Scientist: The target is a DUF1036 domain-containing protein from Paenibacillus, or possibly one domain of it.

Its sequence is: MSLYFRNSTNSAVRLVIFYTDINKCGIPIVGARGILSGWYRLEPGQTREIVRGSIGGRTINYYAENIARTRVWSGNFLGLVPNYTFSGCWGWSFPDRDLCENCRRVRFRTLDIQPGLVNYTVNFITSSSQRQTNLKDVVAALPSKKVKAK

The starting minibinder, 91 residues long, is: MSKIMLYVETLSIKLGGTGTIEASLSDSDDDDDEIKVSAKLKDGSITAYYKDGVWTFELKSKDLDLEVEQEFEDEEDFEEFMEALKKALNR

The two are predicted to dock like this:
């Protein structure tokens, strides 16, 4: 039972996640807010198990970008992340100065995992760019077979 | 979404599966999401996936010698089909 992330693009992707964990980070009112963990590198075609255990009904925030930072997978939840690899408890409302020395803002996508799910995969893809390919041009380039009239 | 998961879970149980549901979200950088919900059967699978505003339901069962594939644009059409399928399978 796990949350998986898969990179179905042609470029390496790096991923950071954020979620609450009272058992590991304490109650948020005492300073700890949750687990911030990353960067996880995903090679093209790679699937990685990122969160182990029961995931149904959980809320996981994630942000990803390709290595060149020309494409992002994001949402509306603003947070600070370090530019280096890390894993630990963080207070997003009050970023730790030591952990945010080399940080930037990213917009996490919030994923609310439906109760009862055993495995969940977030699969990064790129949208199809519409390249001035015309269907008539494609059909004209193929060996044509005579179409019956009527 | 939750209705589709419920029907897939129910069918999985009816057809000898465990009712265990797996899901995936295909996150595109600038297009709409793609969603897949699936369950395993003894000798087959049930899948419902969403792409470009269209749901596609697939049922493959070797035990029943049955392959079904049907597209839907809304949950009401899906529910109608699933109710008919449930009745057909109760034989």

Where does the binder sit?

Colleague: Along the target strand from N119 to F124 and the loops at either end. The structures are models, and every verdict on binding is computed from them rather than measured. The binder's first strand, I21 to D27, pairs with that stretch through backbone hydrogen bonds. At one end, binder M5, I21 and A23 rest against target L117. At the other, binder D27 and D33 form salt bridges with target R109, and binder D29 forms one with target R71.

Scientist: Taking that as the working design, what does A23Y/S28W do in the binder?

Colleague: Predicted binding is reduced. Binder A23 lies in the paired strand against target L117 and Y120, while S28, in the following loop, touches target I125. The mutant has no reliable placement, so its contacts are unknown. Two large aromatic rings may crowd the interface, but their effects can't be separated.

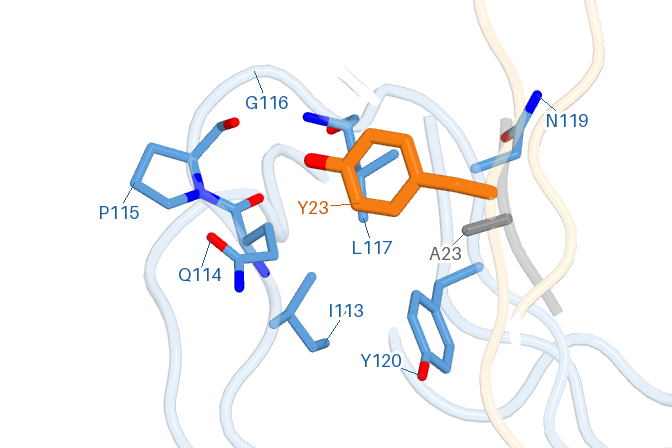
Overlay of binder mutation A23Y near target L117, N119 and Y120, with the old side chain gray, the new one orange and target residues blue. Throughout, dashed lines are the polar contacts of just the one model drawn; some don't hold up in repeat predictions, and the text doesn't count them.

Scientist: How about E22A/E34L?

Colleague: That design underperforms in silico. Binder E22, in the paired strand, hydrogen-bonds to target N119, which an alanine side chain cannot do. E34, in the binder's second strand, has no consistent target contact at this stage. Losing the hydrogen bond is a plausible cause, though the mutations come together and the new complex is uncertain.

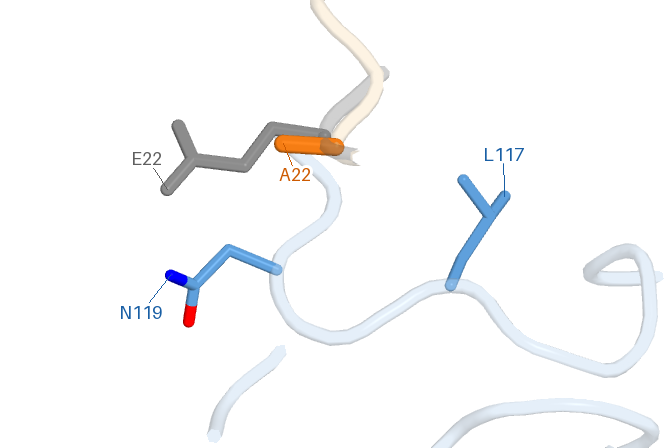
Overlay of binder mutation E22A beside target L117 and N119.

Scientist: What happens with S26Q?

Colleague: It reduces predicted binding. Binder S26, further along the same strand, hydrogen-bonds to target N123 and lies against I125. Glutamine is also polar but reaches further. The model can't place this mutant with confidence, so the contacts don't explain the loss.

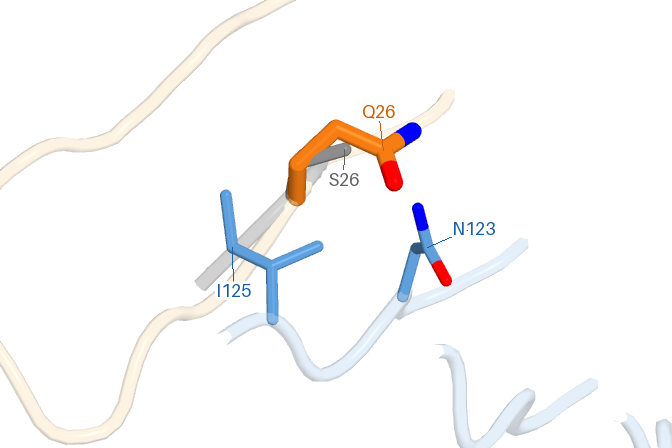
Overlay of binder mutation S26Q beside target N123 and I125.

Scientist: And A23L?

Colleague: Predicted binding is greatly reduced. The backbone of binder A23 bonds to target N119 and T121, holding its methyl group close to L117 and Y120. No dependable complex emerges with leucine. A hydrophobic residue should suit those neighbors, so I infer a problem of size: there may be little room while the strands stay paired.

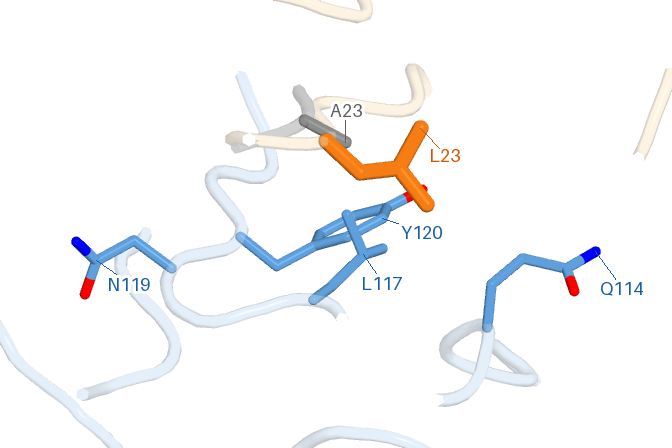
Overlay of binder mutation A23L among target Q114, L117, N119 and Y120.

Scientist: What does S28L give?

Colleague: A design that underperforms badly in silico. Binder S28 touches target I125, which might seem a natural partner for leucine, yet the mutant finds no clear position on the target. Perhaps this loop needs a small or polar residue to hold its shape.

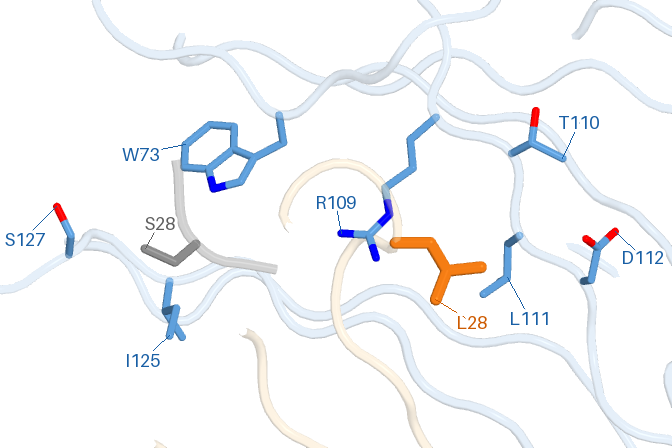
Overlay of binder mutation S28L near target W73, R109, I125 and S127.

Scientist: How does E22D/D29L compare?

Colleague: It sharply reduces predicted binding. Aspartate keeps the charge of binder E22 but shortens its reach toward target N119. In the loop, binder D29 pairs with target R71, leans on W73 and hydrogen-bonds to S127, and leucine offers neither the charge nor the side-chain oxygens. Either mutation could matter, and there is no trustworthy structure to help decide.

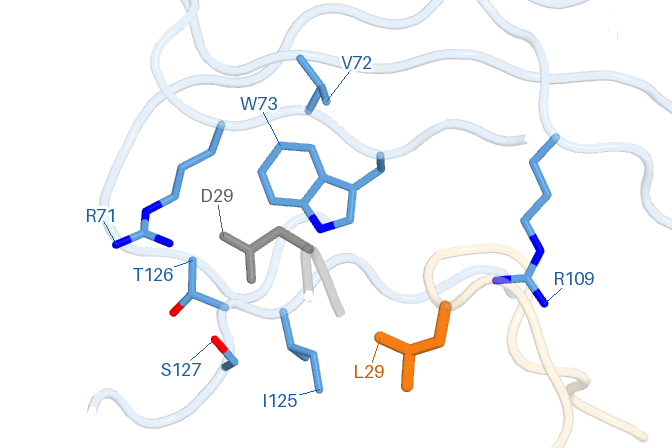
Overlay of binder mutation D29L near target R71, W73 and S127.

Scientist: What about S24V/S28Y?

Colleague: It underperforms in silico, so the starting sequence remains the working design. Binder S24 sits in the paired strand against target T121, and valine generally suits strands. Tyrosine replaces the small binder S28 beside target I125. The new contacts are unresolved. Bulk at 28 is a suspect, as in the tryptophan and leucine designs, but S24V is never tested alone.

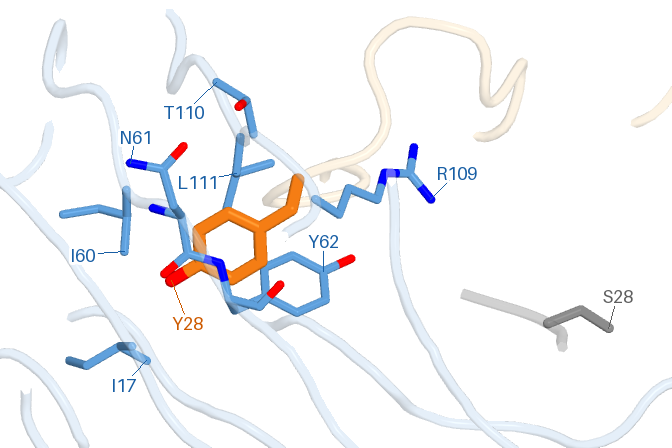
Overlay of binder mutation S28Y near target Y62, R109 and L111.

Scientist: What comes of I21L/K51V?

Colleague: Predicted binding is improved, and this becomes the working design. At the start of the paired strand, binder L21 keeps the backbone bond to target V118 but loses isoleucine's contact with L117. The binder shifts, and its L25 gains contact with target V122. Binder position 51, in the third strand, has no consistent target contact as lysine or valine. The strand may be seated better, but neither mutation can take the credit alone.

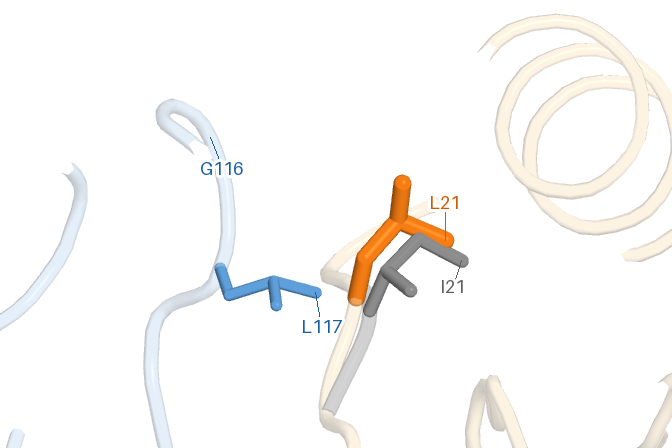
Overlay of binder mutation I21L beside target G116 and L117.

Scientist: On that background, what does Q70L do?

Colleague: It causes a large reduction in predicted binding. Q70, in the binder's fifth strand, only grazes target T133 and N134, and the leucine design can't be placed reliably. Such faint contacts don't explain so large a loss, although this edge of the interface may prefer a polar amide.

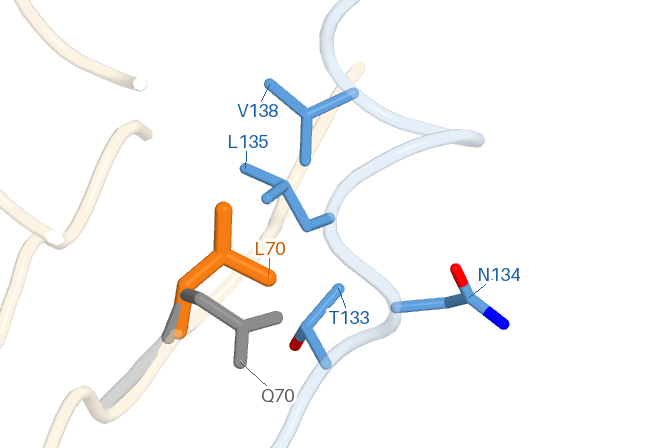
Overlay of binder mutation Q70L near target T133, N134, L135 and V138.

Scientist: And L21I/Q70K?

Colleague: The pair underperforms by a wide margin in silico. It restores isoleucine at binder position 21, whose backbone bonds to target V118, and puts a positive charge at 70, near target T133 and N134. The resulting arrangement is uncertain. Lysine may be a poor substitute for glutamine, but the reversal could also undo the earlier gain.

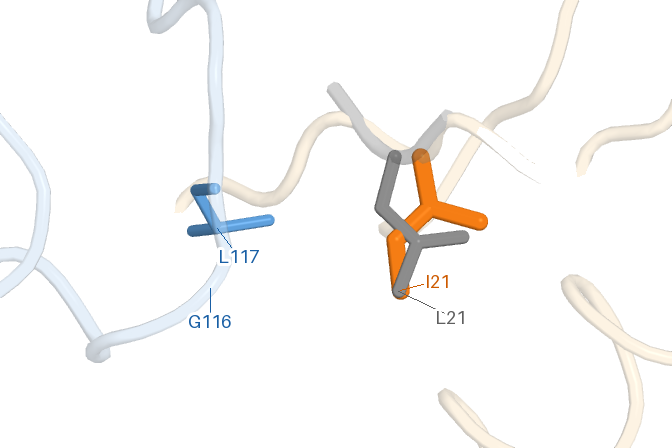
Overlay of binder mutation L21I beside target G116 and L117.

Scientist: How does I35V fare?

Colleague: Predicted binding is essentially unchanged, and the working design keeps I35. This residue in the binder's second strand just brushes target Y120, as does valine, despite a shift in the binder's position. The missing carbon appears to contribute little.

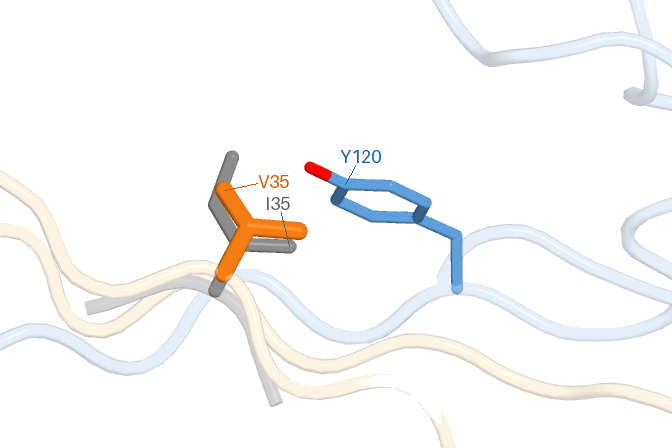
Close-up of binder mutation I35V beside target Y120.

Scientist: What about T20D?

Colleague: It outperforms the working design in silico and is carried forward. Binder position 20 lies in the loop just before the paired strand, and both threonine and aspartate rest against target V118. The binder moves, but aspartate gains no salt bridge or hydrogen bond to the target, so the contacts leave the gain unexplained. An effect on loop shape is one possibility.

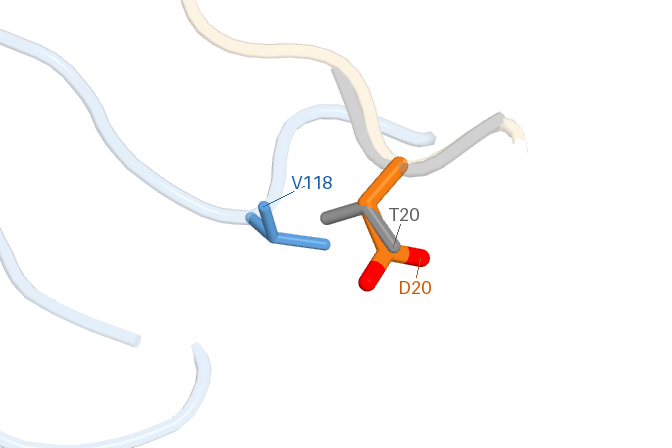
Overlay of binder mutation T20D beside target V118.

Scientist: What is the result of E22L/Q70W?

Colleague: Predicted binding is strongly reduced. Leucine cannot reproduce the hydrogen bond from binder E22 to target N119. Tryptophan adds a large ring at binder position 70, where glutamine now skims target K148. No convincing complex is modeled. Every design altering either position loses ground, though this one can't apportion the blame.

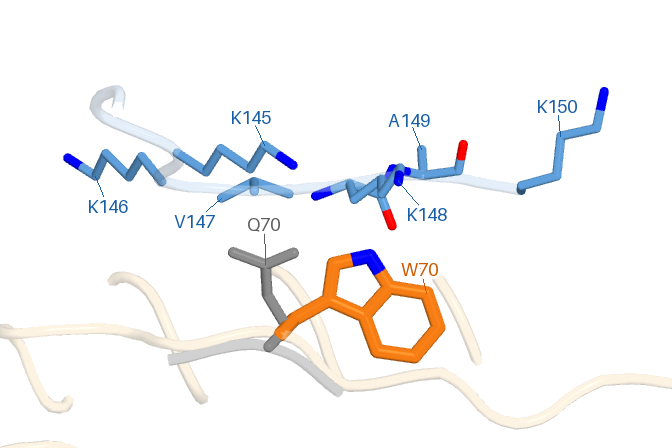
Overlay of binder mutation Q70W near target V147, K148 and A149.

Scientist: What does D27I do?

Colleague: It underperforms in silico. Binder D27 ends the paired strand, with a hydrogen bond to target Y62 and a salt bridge to R109. Isoleucine keeps the backbone bonds to target W73, N123 and I125 and nestles against Y62, W73, R109 and V122, but loses both polar side-chain interactions. The binder shifts and even gains contacts, from its L21 to target G116 and L117 and from its S26 to target N123. Apparently these don't make up for the carboxylate.

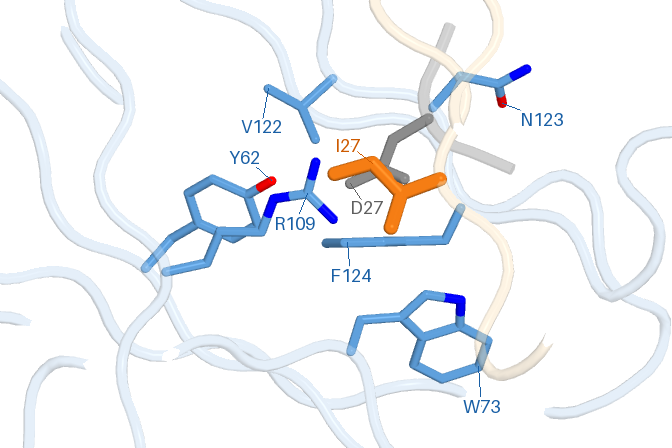
Close-up of binder mutation D27I among target Y62, W73, R109 and V122.

Scientist: And D27E?

Colleague: Here too, predicted binding is reduced. Binder E27 retains the hydrogen bond to target Y62, the salt bridge to R109 and the backbone bonds, and adds packing against Y62, R109 and F124. Those contacts alone don't explain a loss. Since the binder shifts, I suspect that the longer side chain fits at some cost to geometry, making aspartate's length important as well as its charge.

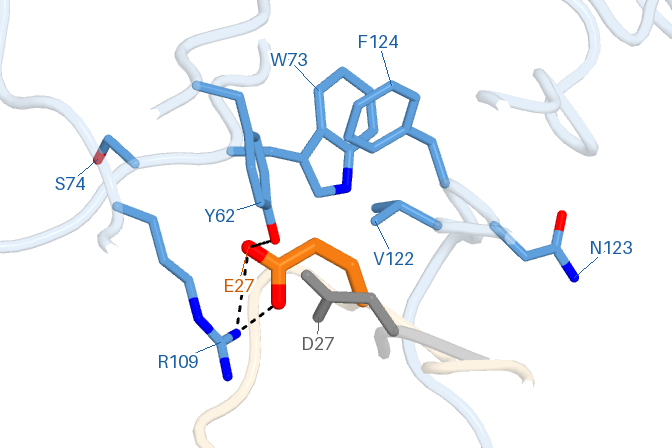
Close-up of binder mutation D27E among target Y62, W73, R109 and F124.

Scientist: What does S26Q do in the current working design?

Colleague: It improves predicted binding and is kept. By now binder S26 makes only glancing contact with target N123 and I125, whereas glutamine hydrogen-bonds to N123 as the binder repositions. In the starting design, where this mutation is unfavorable, serine already makes that bond. The longer reach may become useful only once I21L/K51V and T20D have changed how the binder sits.

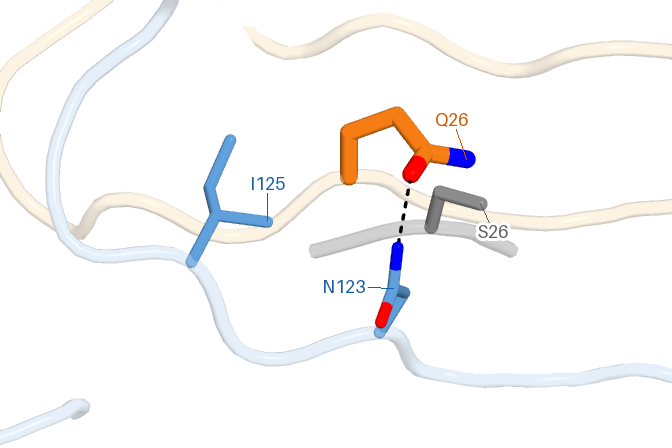
Close-up of binder mutation S26Q beside target N123 and I125.

Scientist: And A23L on this background?

Colleague: It again underperforms severely in silico. Binder A23 still tucks against target L117 and Y120, with backbone bonds to N119 and T121, and leucine again leaves the placement in doubt. The same result on two backgrounds strengthens the inference that space here is tight.

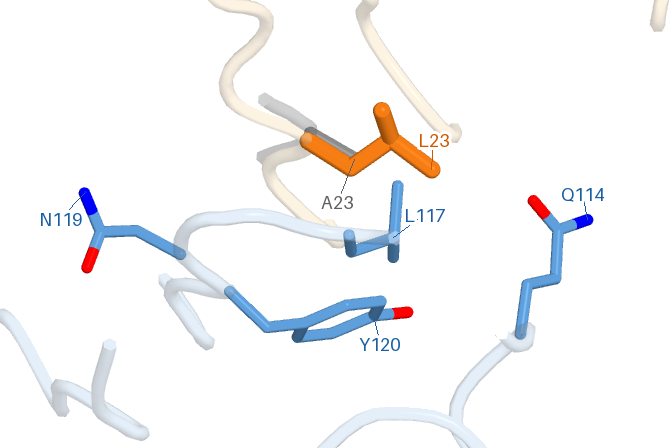
Overlay of binder mutation A23L among target Q114, L117, N119 and Y120.

Scientist: How about D20F?

Colleague: Predicted binding is reduced, so aspartate stays. Binder D20 rests against target V118, while phenylalanine hardly reaches it in the shifted complex. A ring might seem suited to a valine neighbor, but this loop position appears to prefer a small polar residue.

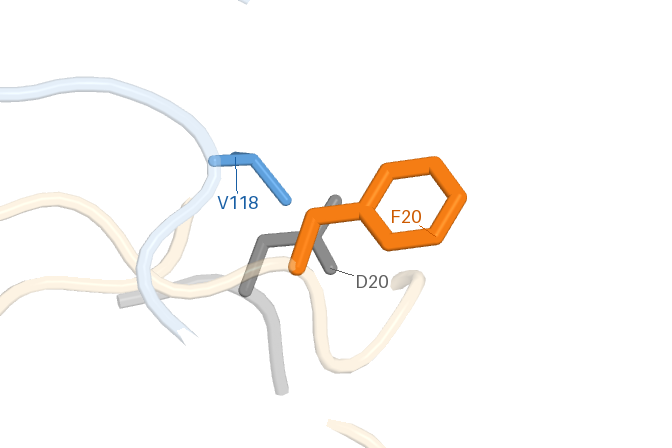
Close-up of binder mutation D20F beside target V118.

Scientist: Which design is best overall?

Colleague: The one carrying T20D/I21L/S26Q/K51V. Its predicted binding is greatly improved over the start, and its interface is modeled with confidence.

Its sequence is: MSKIMLYVETLSIKLGGTGDLEASLQDSDDDDDEIKVSAKLKDGSITAYYVDGVWTFELKSKDLDLEVEQEFEDEEDFEEFMEALKKALNR

The strand pairing persists. Binder D29 now lies against target V72 and W73 and hydrogen-bonds to the backbone of S74, without its original salt bridge. Binder E34 and E69 also meet target R131 and L135, respectively.

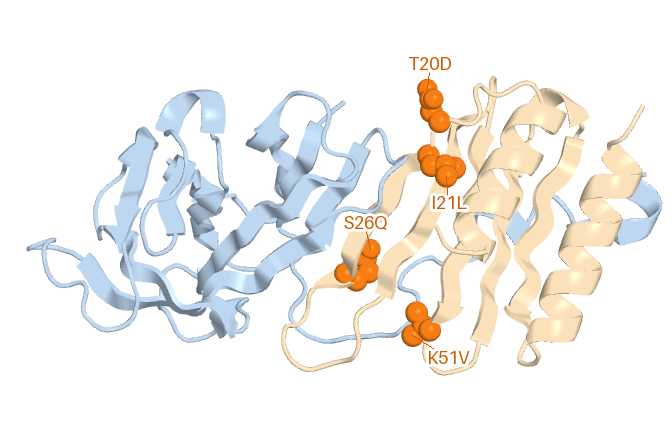
The whole final complex, with the target pale blue, the binder pale orange and the side chains changed by T20D/I21L/S26Q/K51V as orange spheres.

Scientist: So what does this target want from a binder?

Colleague: The predictions favor a strand that pairs with target V118 through I125, using the backbone of binder positions 21, 23, 25 and 27. Along it, they favor a small alanine at 23 against target L117 and Y120, and aspartate at 27 for target Y62 and R109. Glutamine at 26 reaches target N123, but helps only on the later background. Glutamate at 22, facing target N119, seems worth keeping, although it is never changed alone. Binder M5 and L25 supply hydrophobic packing and D33 another salt bridge, none of them tested by mutation.

In the binder's flanking loops, the favored residues are aspartate at 20, serine at 28 and, less certainly, aspartate at 29. L21 and V51 are supported as a pair, and Q70 is best retained despite its faint contacts. The predictions argue against adding bulk at 23 or 28, putting phenylalanine at 20, and lengthening or removing the acidic side chain at 27. On this surface, a hydrophobic neighbor on the target is not reason enough for a larger hydrophobic side chain on the binder.